A tryptophan, with a glutamate as its next neighbour, stood on a helix at the site chosen for a nanobody. The target was an antitoxin SocA-like Panacea domain-containing protein, or possibly one domain of it.

Target sequence: MPELQPAYPAEKVANRLLDLAARDGRLLTHMQLQKLVYFAHGLSLGLHGRRLIANNFHAWPHGPVAPQLYTRLEGYGAAPIDRPLPDPLPDVLLDEDAAEVIERTYAAYGHMDGWELRAISHLPGSPWATVDEQEKFGPIPDALTERYYREQLRVANTLPHMD

Starting nanobody: QVQLVESGGGLVQPGGSLRLSCAASRSISSFFRVGWYRQAPGKERESVASHVNRRVELYADSVKGRFTISRDNAKNTVYLQMNSLKPEDTAVYYCTTSDLRRRSPSWGQGTQVTVSS

The two are predicted to dock like this:
Amino acid sequence: MPELQPAYPAEKVANRLLDLAARDGRLLTHMQLQKLVYFAHGLSLGLHGRRLIANNFHAWPHGPVAPQLYTRLEGYGAAPIDRPLPDPLPDVLLDEDAAEVIERTYAAYGHMDGWELRAISHLPGSPWATVDEQEKFGPIPDALTERYYREQLRVANTLPHMD
Amino acid sequence: QVQLVESGGGLVQPGGSLRLSCAASRSISSFFRVGWYRQAPGKERESVASHVNRRVELYADSVKGRFTISRDNAKNTVYLQMNSLKPEDTAVYYCTTSDLRRRSPSWGQGTQVTVSS
Repeated sequence: MPELQPAYPAEKVANRLLDLAARDGRLLTHMQLQKLVYFAHGLSLGLHGRRLIANNFHAWPHGPVAPQLYTRLEGYGAAPIDRPLPDPLPDVLLDEDAAEVIERTYAAYGHMDGWELRAISHLPGSPWATVDEQEKFGPIPDALTERYYREQLRVANTLPHMD
Repeated sequence: QVQLVESGGGLVQPGGSLRLSCAASRSISSFFRVGWYRQAPGKERESVASHVNRRVELYADSVKGRFTISRDNAKNTVYLQMNSLKPEDTAVYYCTTSDLRRRSPSWGQGTQVTVSS
């Protein structure tokens, strides 16, 4: 089997999330979309040890942000995003593992309001919280995100009888 | 797969209190999030309160200080204590669970809360 694909532009993953929301009759805001894209990246690292998003994330005041994606979306302000983003690689398709990770992310987080997603990104011990303590606006290393999501997945799998 | 049944709604006067319950058909301790949403007629569903990673309580600004989420893992039940109720709190309240595994969130059928003179 050849090497699995490289990471994708944030816009491609964002567009898939917008499509999933549209199937539910919903539009996402910028805050929701940034968090969902980061959470998908984290879940990919936790499940597969693989970067989903080619862009880096930074610990901004309202949570993890990919600055290039922010630039695409800042014109919306708080308004719902009502059209797809320009995709820099329109002929590159999401592979099956990437598509599944995005769908699992949407299933777990996609119904939440922006304030809730922001608060989850800020939880004590989260990658955002760790970086924010050290460097305002600092880059969030993938290794930190991967470790966090592996633990989140471990806890989800190992607590069937804990009350 | 998980069934959720809400109860405890009703008609109350402004300033009153209600306690909502959400009974789950299986253990809720494995879900990374259990939460309460509400939907008023003609409005979109909104998050009210959630309990995340079994340790952290989150609240919408509109209910902070008045509502308290809690859980009883032995009874597989999540509670929403609602105090100082306002007419704006009138809605159908839904319980939901989320996990990071490959399944959709579970939703209950809802319980009506009506706050009026």

All structures and outcomes here were predicted, and none was checked by experiment. Numbering runs sequentially along each chain, without an antibody scheme. A script chose the swaps, always in the nanobody, and each candidate was compared with the running best, initially the starting design.

The first candidate carried S30G and R55S. In CDR1, S30 had rested against target L159, while R55 in CDR2 had no stable partner. Predicted binding was improved, and this became the running best. G30 only grazed the target and S55 made no lasting contact, but binder R101 reached target A156 and N157. The gain was perhaps indirect, through altered loop flexibility.

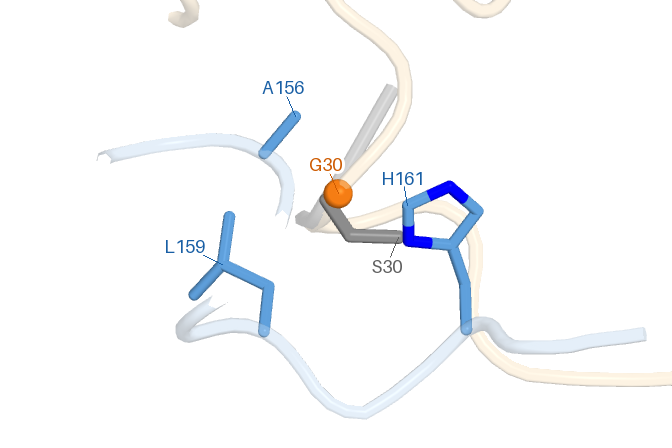
S30G near target A156, L159 and H161, with the old side chain gray, the new one orange and target residues blue. The close-ups each come from a single predicted structure, whose polar contacts are dashed; the text goes by what most predictions agree on, which may be fewer bonds.

Next came S29N, R33H and S98I. S29 had brushed target L159 and P160, R33 had formed a salt bridge with target E116, and S98 in CDR3 had hydrogen-bonded to the backbone of target A108. The candidate was a poorer predicted binder. H33 offered E116 only a hydrogen bond, and I98, lacking a hydroxyl, merely leaned on A108. Either change could have contributed.

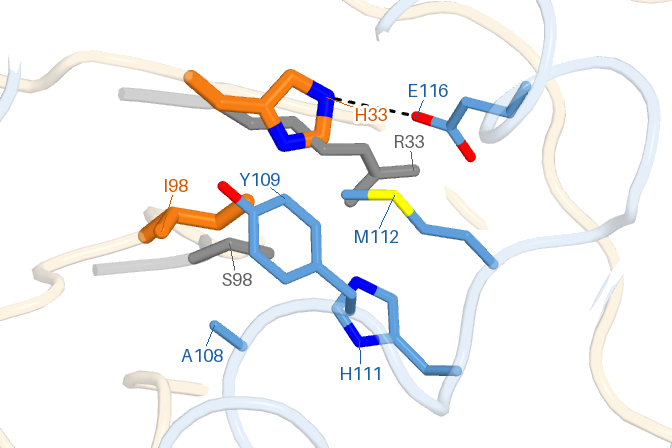
S98I and R33H with target A108, M112 and E116.

F32Y was paired with S104E. In CDR1, F32 had lain against target A108, Y109 and M112, while S104 in CDR3 skimmed target A107. This candidate came out far behind in the prediction. Y32 kept only Y109, and E104 still skimmed A107. These modest changes did not clearly explain so large a drop.

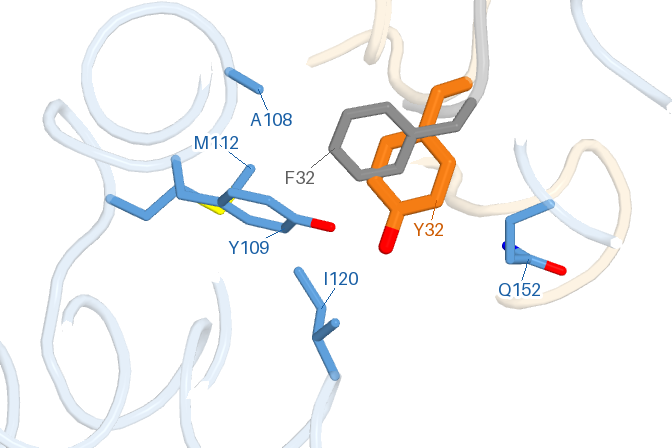
F32Y among target A108, Y109 and M112.

Another candidate combined V56P, S104E and P105Y. V56 had touched target L123, S104 had grazed target A107, and P105 had met target A107 and H111. It was superior by the score, and all three swaps were carried forward. The pose shifted, with P56 against target P124 and Y105 against H111. The binder's framework Y37 gained hydrogen bonds to target E116 and the backbone of D113, so the new seating may have mattered more than any single swap.

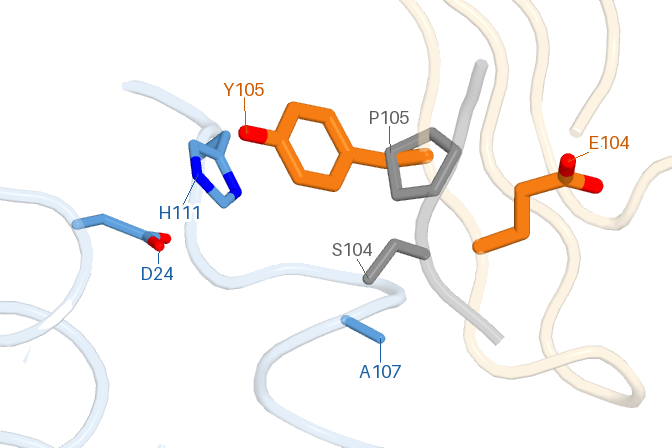
P105Y and S104E beside target A107 and H111.

G30I, N53I and R103K followed. G30 had been close to target A156, N53 had hydrogen-bonded to target Q152, and R103 had salt bridges to target E100 and E103. Predicted binding was sharply reduced. No reliable pose emerged, leaving the cause uncertain, although isoleucine could not have supplied the side-chain hydrogen bonds of N53.

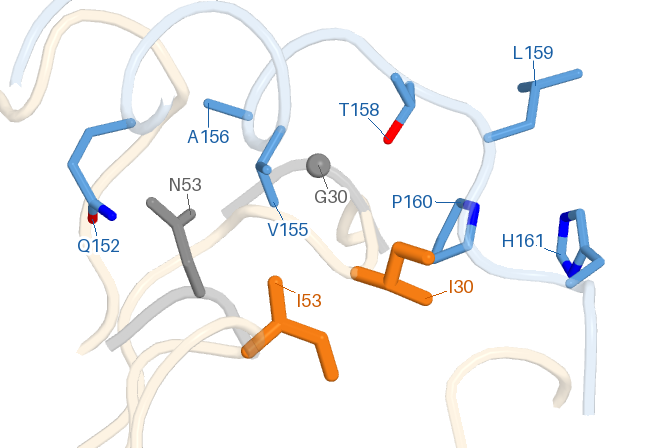
N53I and G30I laid onto the earlier pose, near target Q152, V155 and A156.

CDR3 then received R101Q, R103I and Y105P. R101 had hydrogen-bonded to target N157, R103 had paired with target E100 and E103, and Y105 had covered target H111. The result was a much poorer predicted binder. Q101 kept the hydrogen bond, but I103 found no partner and P105 met target A107 instead. The pose moved and binder Y37 left target D113, suggesting that the earlier reseating had been partly undone.

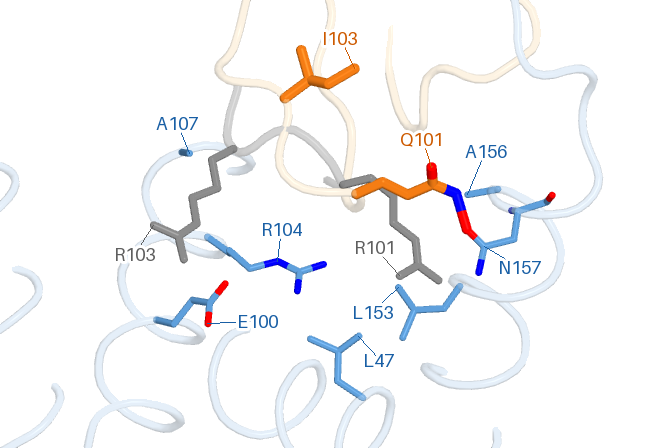
R101Q and R103I with target E100, R104 and N157.

S55P and Y105F replaced residues that lay against target L123 and H111, respectively. The candidate was far inferior by the score. F105 still met H111, but P55 scarcely reached L123, and binder Y37 traded its bonds to target D113 and E116 for the backbone of H111 and M112. Consecutive prolines may have constrained CDR2, though the missing tyrosine hydroxyl could not be excluded.

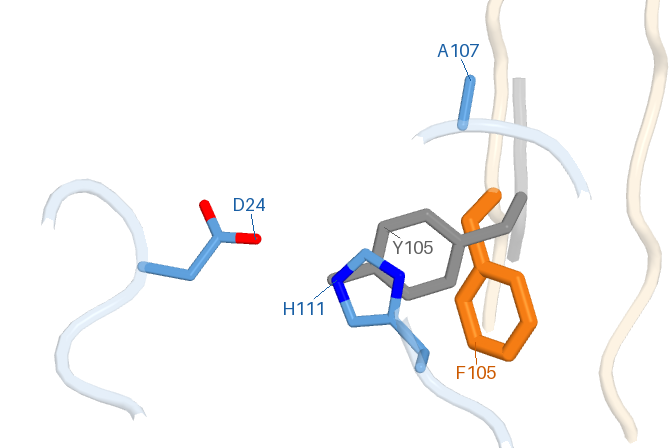
Y105F beside target A107 and H111.

In the candidate with S55E, Y59W and R101N, the outgoing residues had touched target L123, brushed W115 and hydrogen-bonded to N157, in that order. Predicted binding was greatly reduced. The replacements preserved those contacts, and E55 added a hydrogen bond to target Q152. Local contacts thus explained little, but binder Y37 again lost target D113 and E116.

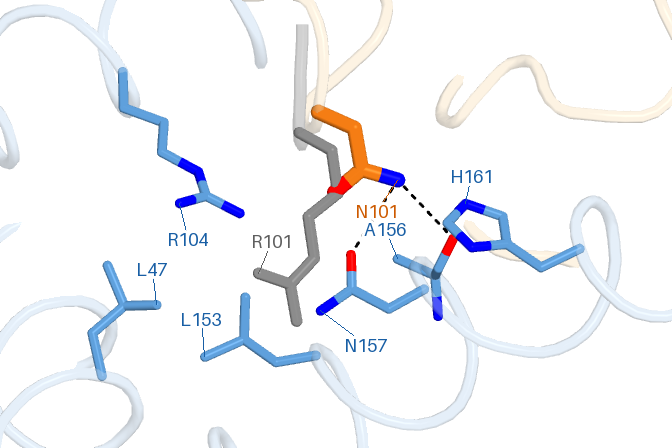
R101N near target A156 and N157.

R33Y and S55Y put tyrosines where R33 had paired with target E116 and S55 had touched target L123. This design came out behind in the prediction. Y33 hydrogen-bonded to E116, and Y55 to target Y148 and Q152, but the salt bridge vanished and binder P56 lost target P124. The added contacts apparently did not repay those losses.

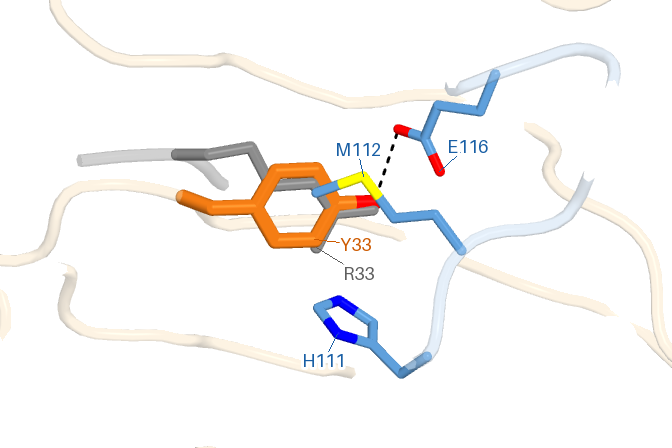
R33Y with target H111, M112 and E116.

F32R and L58H were tried together. F32 had rested on target Y109, and L58 in CDR2 on target A119, I120 and L123. The prediction put this candidate far behind, and gave it no trustworthy pose. Both swaps brought polar groups to largely nonpolar surfaces, where shedding water was probably costly.

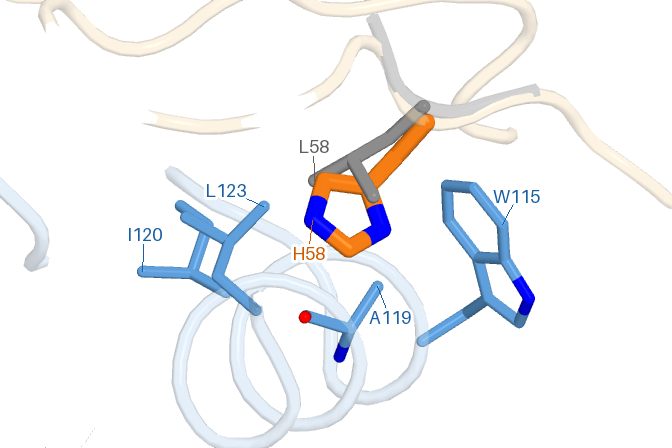
L58H laid onto the earlier pose, by target A119, I120 and L123.

The next swaps were R33I, S50K and R103Y. R33 and S50 had both bonded to target E116, and R103 to target E100 and E103. Predicted binding was severely reduced, and the complex could not be modelled with confidence. Isoleucine could not pair with E116, and lysine, despite its suitable charge, may have been too long for the serine's place.

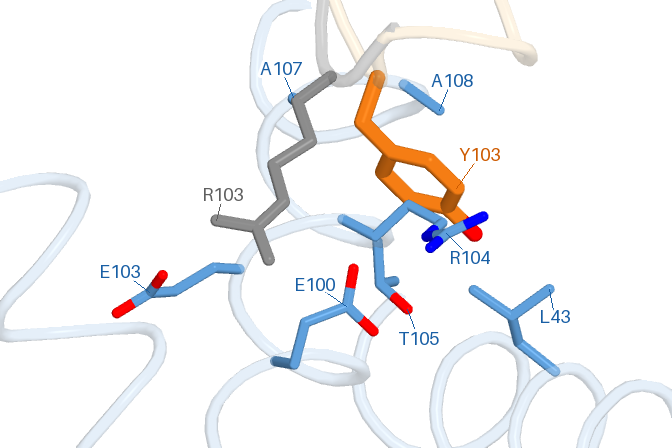
R103Y laid onto the earlier pose, near target E100, E103 and R104.

S29F, S98T and L100T came next. S29 had grazed target P160, S98 had bonded to the backbone of target A108, and L100 had nestled among target L43, R104 and L153. The candidate was inferior by the score. In a shifted pose, F29 had no steady partner, and both threonines simply touched A108. The lost hydrogen bond and the vacated hydrophobic patch were both plausible causes.

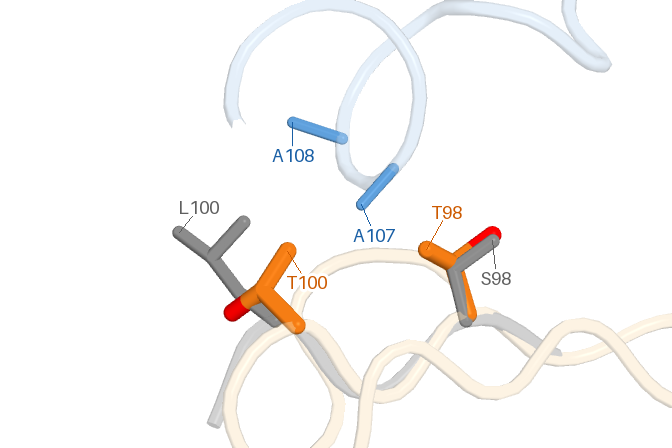
L100T and S98T by target A107 and A108, with the old binder laid onto the new pose.

F32Y then appeared with E57S and R103G. F32 had touched target Y109, E57 had no stable contact, and R103 had bridged to target E100 and E103 while lying near the like charge of target R104. This was a better predicted binder and became the running best. Y32 hydrogen-bonded to Y109 and reached target Q152, while S57 and G103 made only glancing contacts. As the pose shifted, the binder's CDR1 backbone bonded to target N157 and its R19 met target M162. The R103 salt bridges were evidently dispensable here, and the earlier setback with F32Y suggested that its effect depended on context.

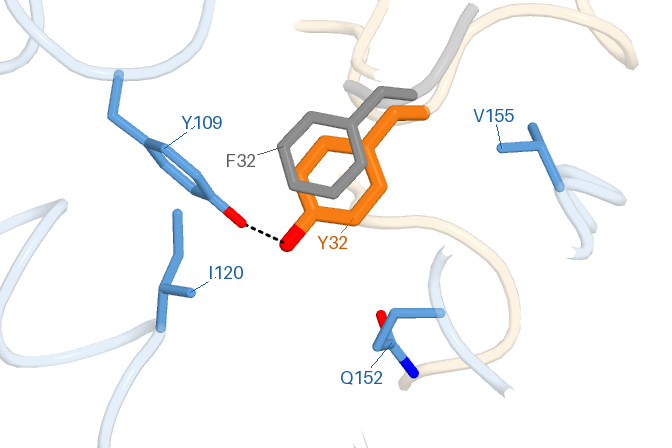
F32Y with target Y109 and Q152.

R33N, R54S and S55D were applied to that design. R33 had paired with target E116, R54 had bonded to the charge of target E151 and the backbone of E151 and R154, and S55 had touched target L123. The candidate fell far behind in the prediction, without a dependable pose. Removing both arginines and adding an aspartate probably suited this acidic surface badly.

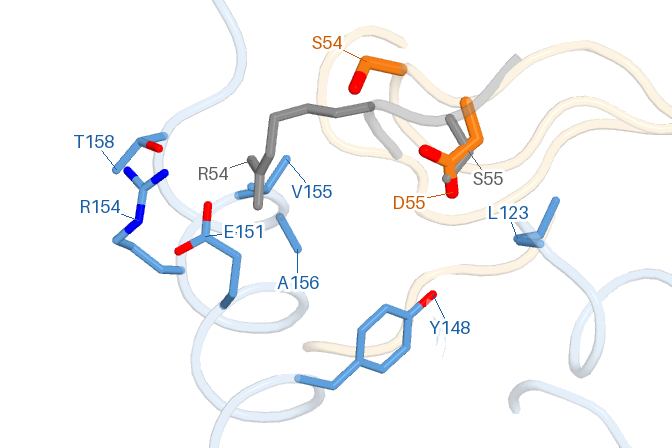
R54S and S55D near target L123, E151 and R154.

Y32T, S50G and L100F replaced residues that had bonded to target Y109, bonded to target E116 and nestled against target L43, Y109 and L153, respectively. Predicted binding was reduced by a wide margin. F100 spread over more of the target, but T32 lost Y109, G50 hardly touched E116, and binder Y37 lost target D113 and E116. The larger ring seemingly could not offset the missing hydrogen bonds.

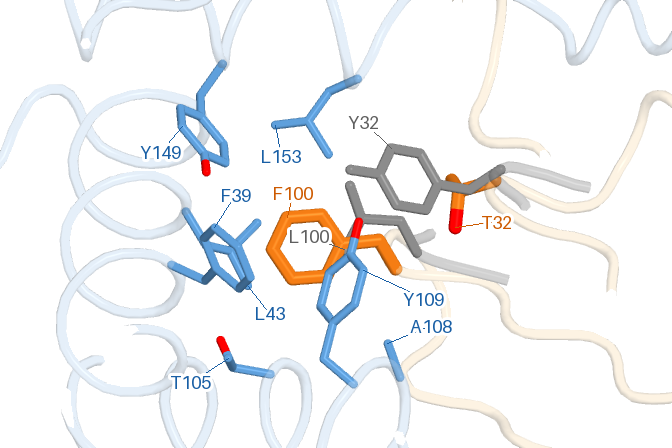
L100F and Y32T with target L43, Y109 and L153.

The overall best, a far better predicted binder than the start and with a confidently modelled interface, carried S30G, F32Y, R55S, V56P, E57S, R103G, S104E and P105Y.

Final nanobody: QVQLVESGGGLVQPGGSLRLSCAASRSISGFYRVGWYRQAPGKERESVASHVNRSPSLYADSVKGRFTISRDNAKNTVYLQMNSLKPEDTAVYYCTTSDLRRGEYSWGQGTQVTVSS

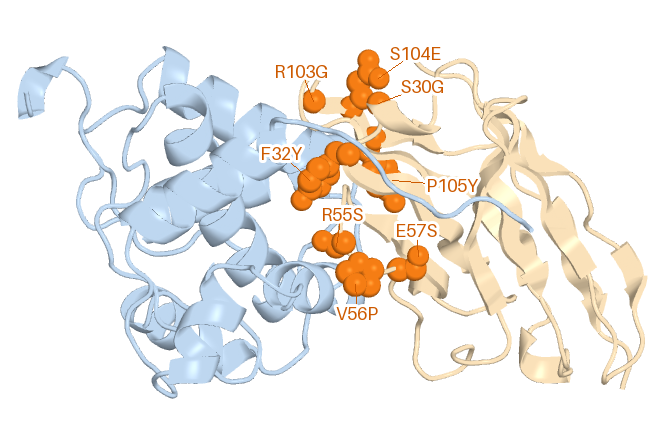
The final complex, target pale blue and binder pale orange, with changed side chains as orange spheres.

Because swaps always came in groups, the lessons remained inferences. The predictions favored surrounding target E116 with an arginine at binder position 33 and hydroxyls at 37 and 50, with Y37 also holding the backbone of target D113. They favored binder leucines at 58 and 100 for the hydrophobic patches around target L123 and L43, and tyrosines at 32 and 105 against target Y109 and H111. Binder S98 supplied a small donor for the backbone of target A108, and R54 a positive charge for target E151. Binder N53, together with CDR1 and framework residues, hydrogen-bonded along the target's tail between A156 and M162.

The predictions leaned against replacing binder R33, putting polar groups on the hydrophobic patches, enlarging S55 or dislodging Y37 from target D113. They tended to reward keeping these anchors seated over adding contacts elsewhere.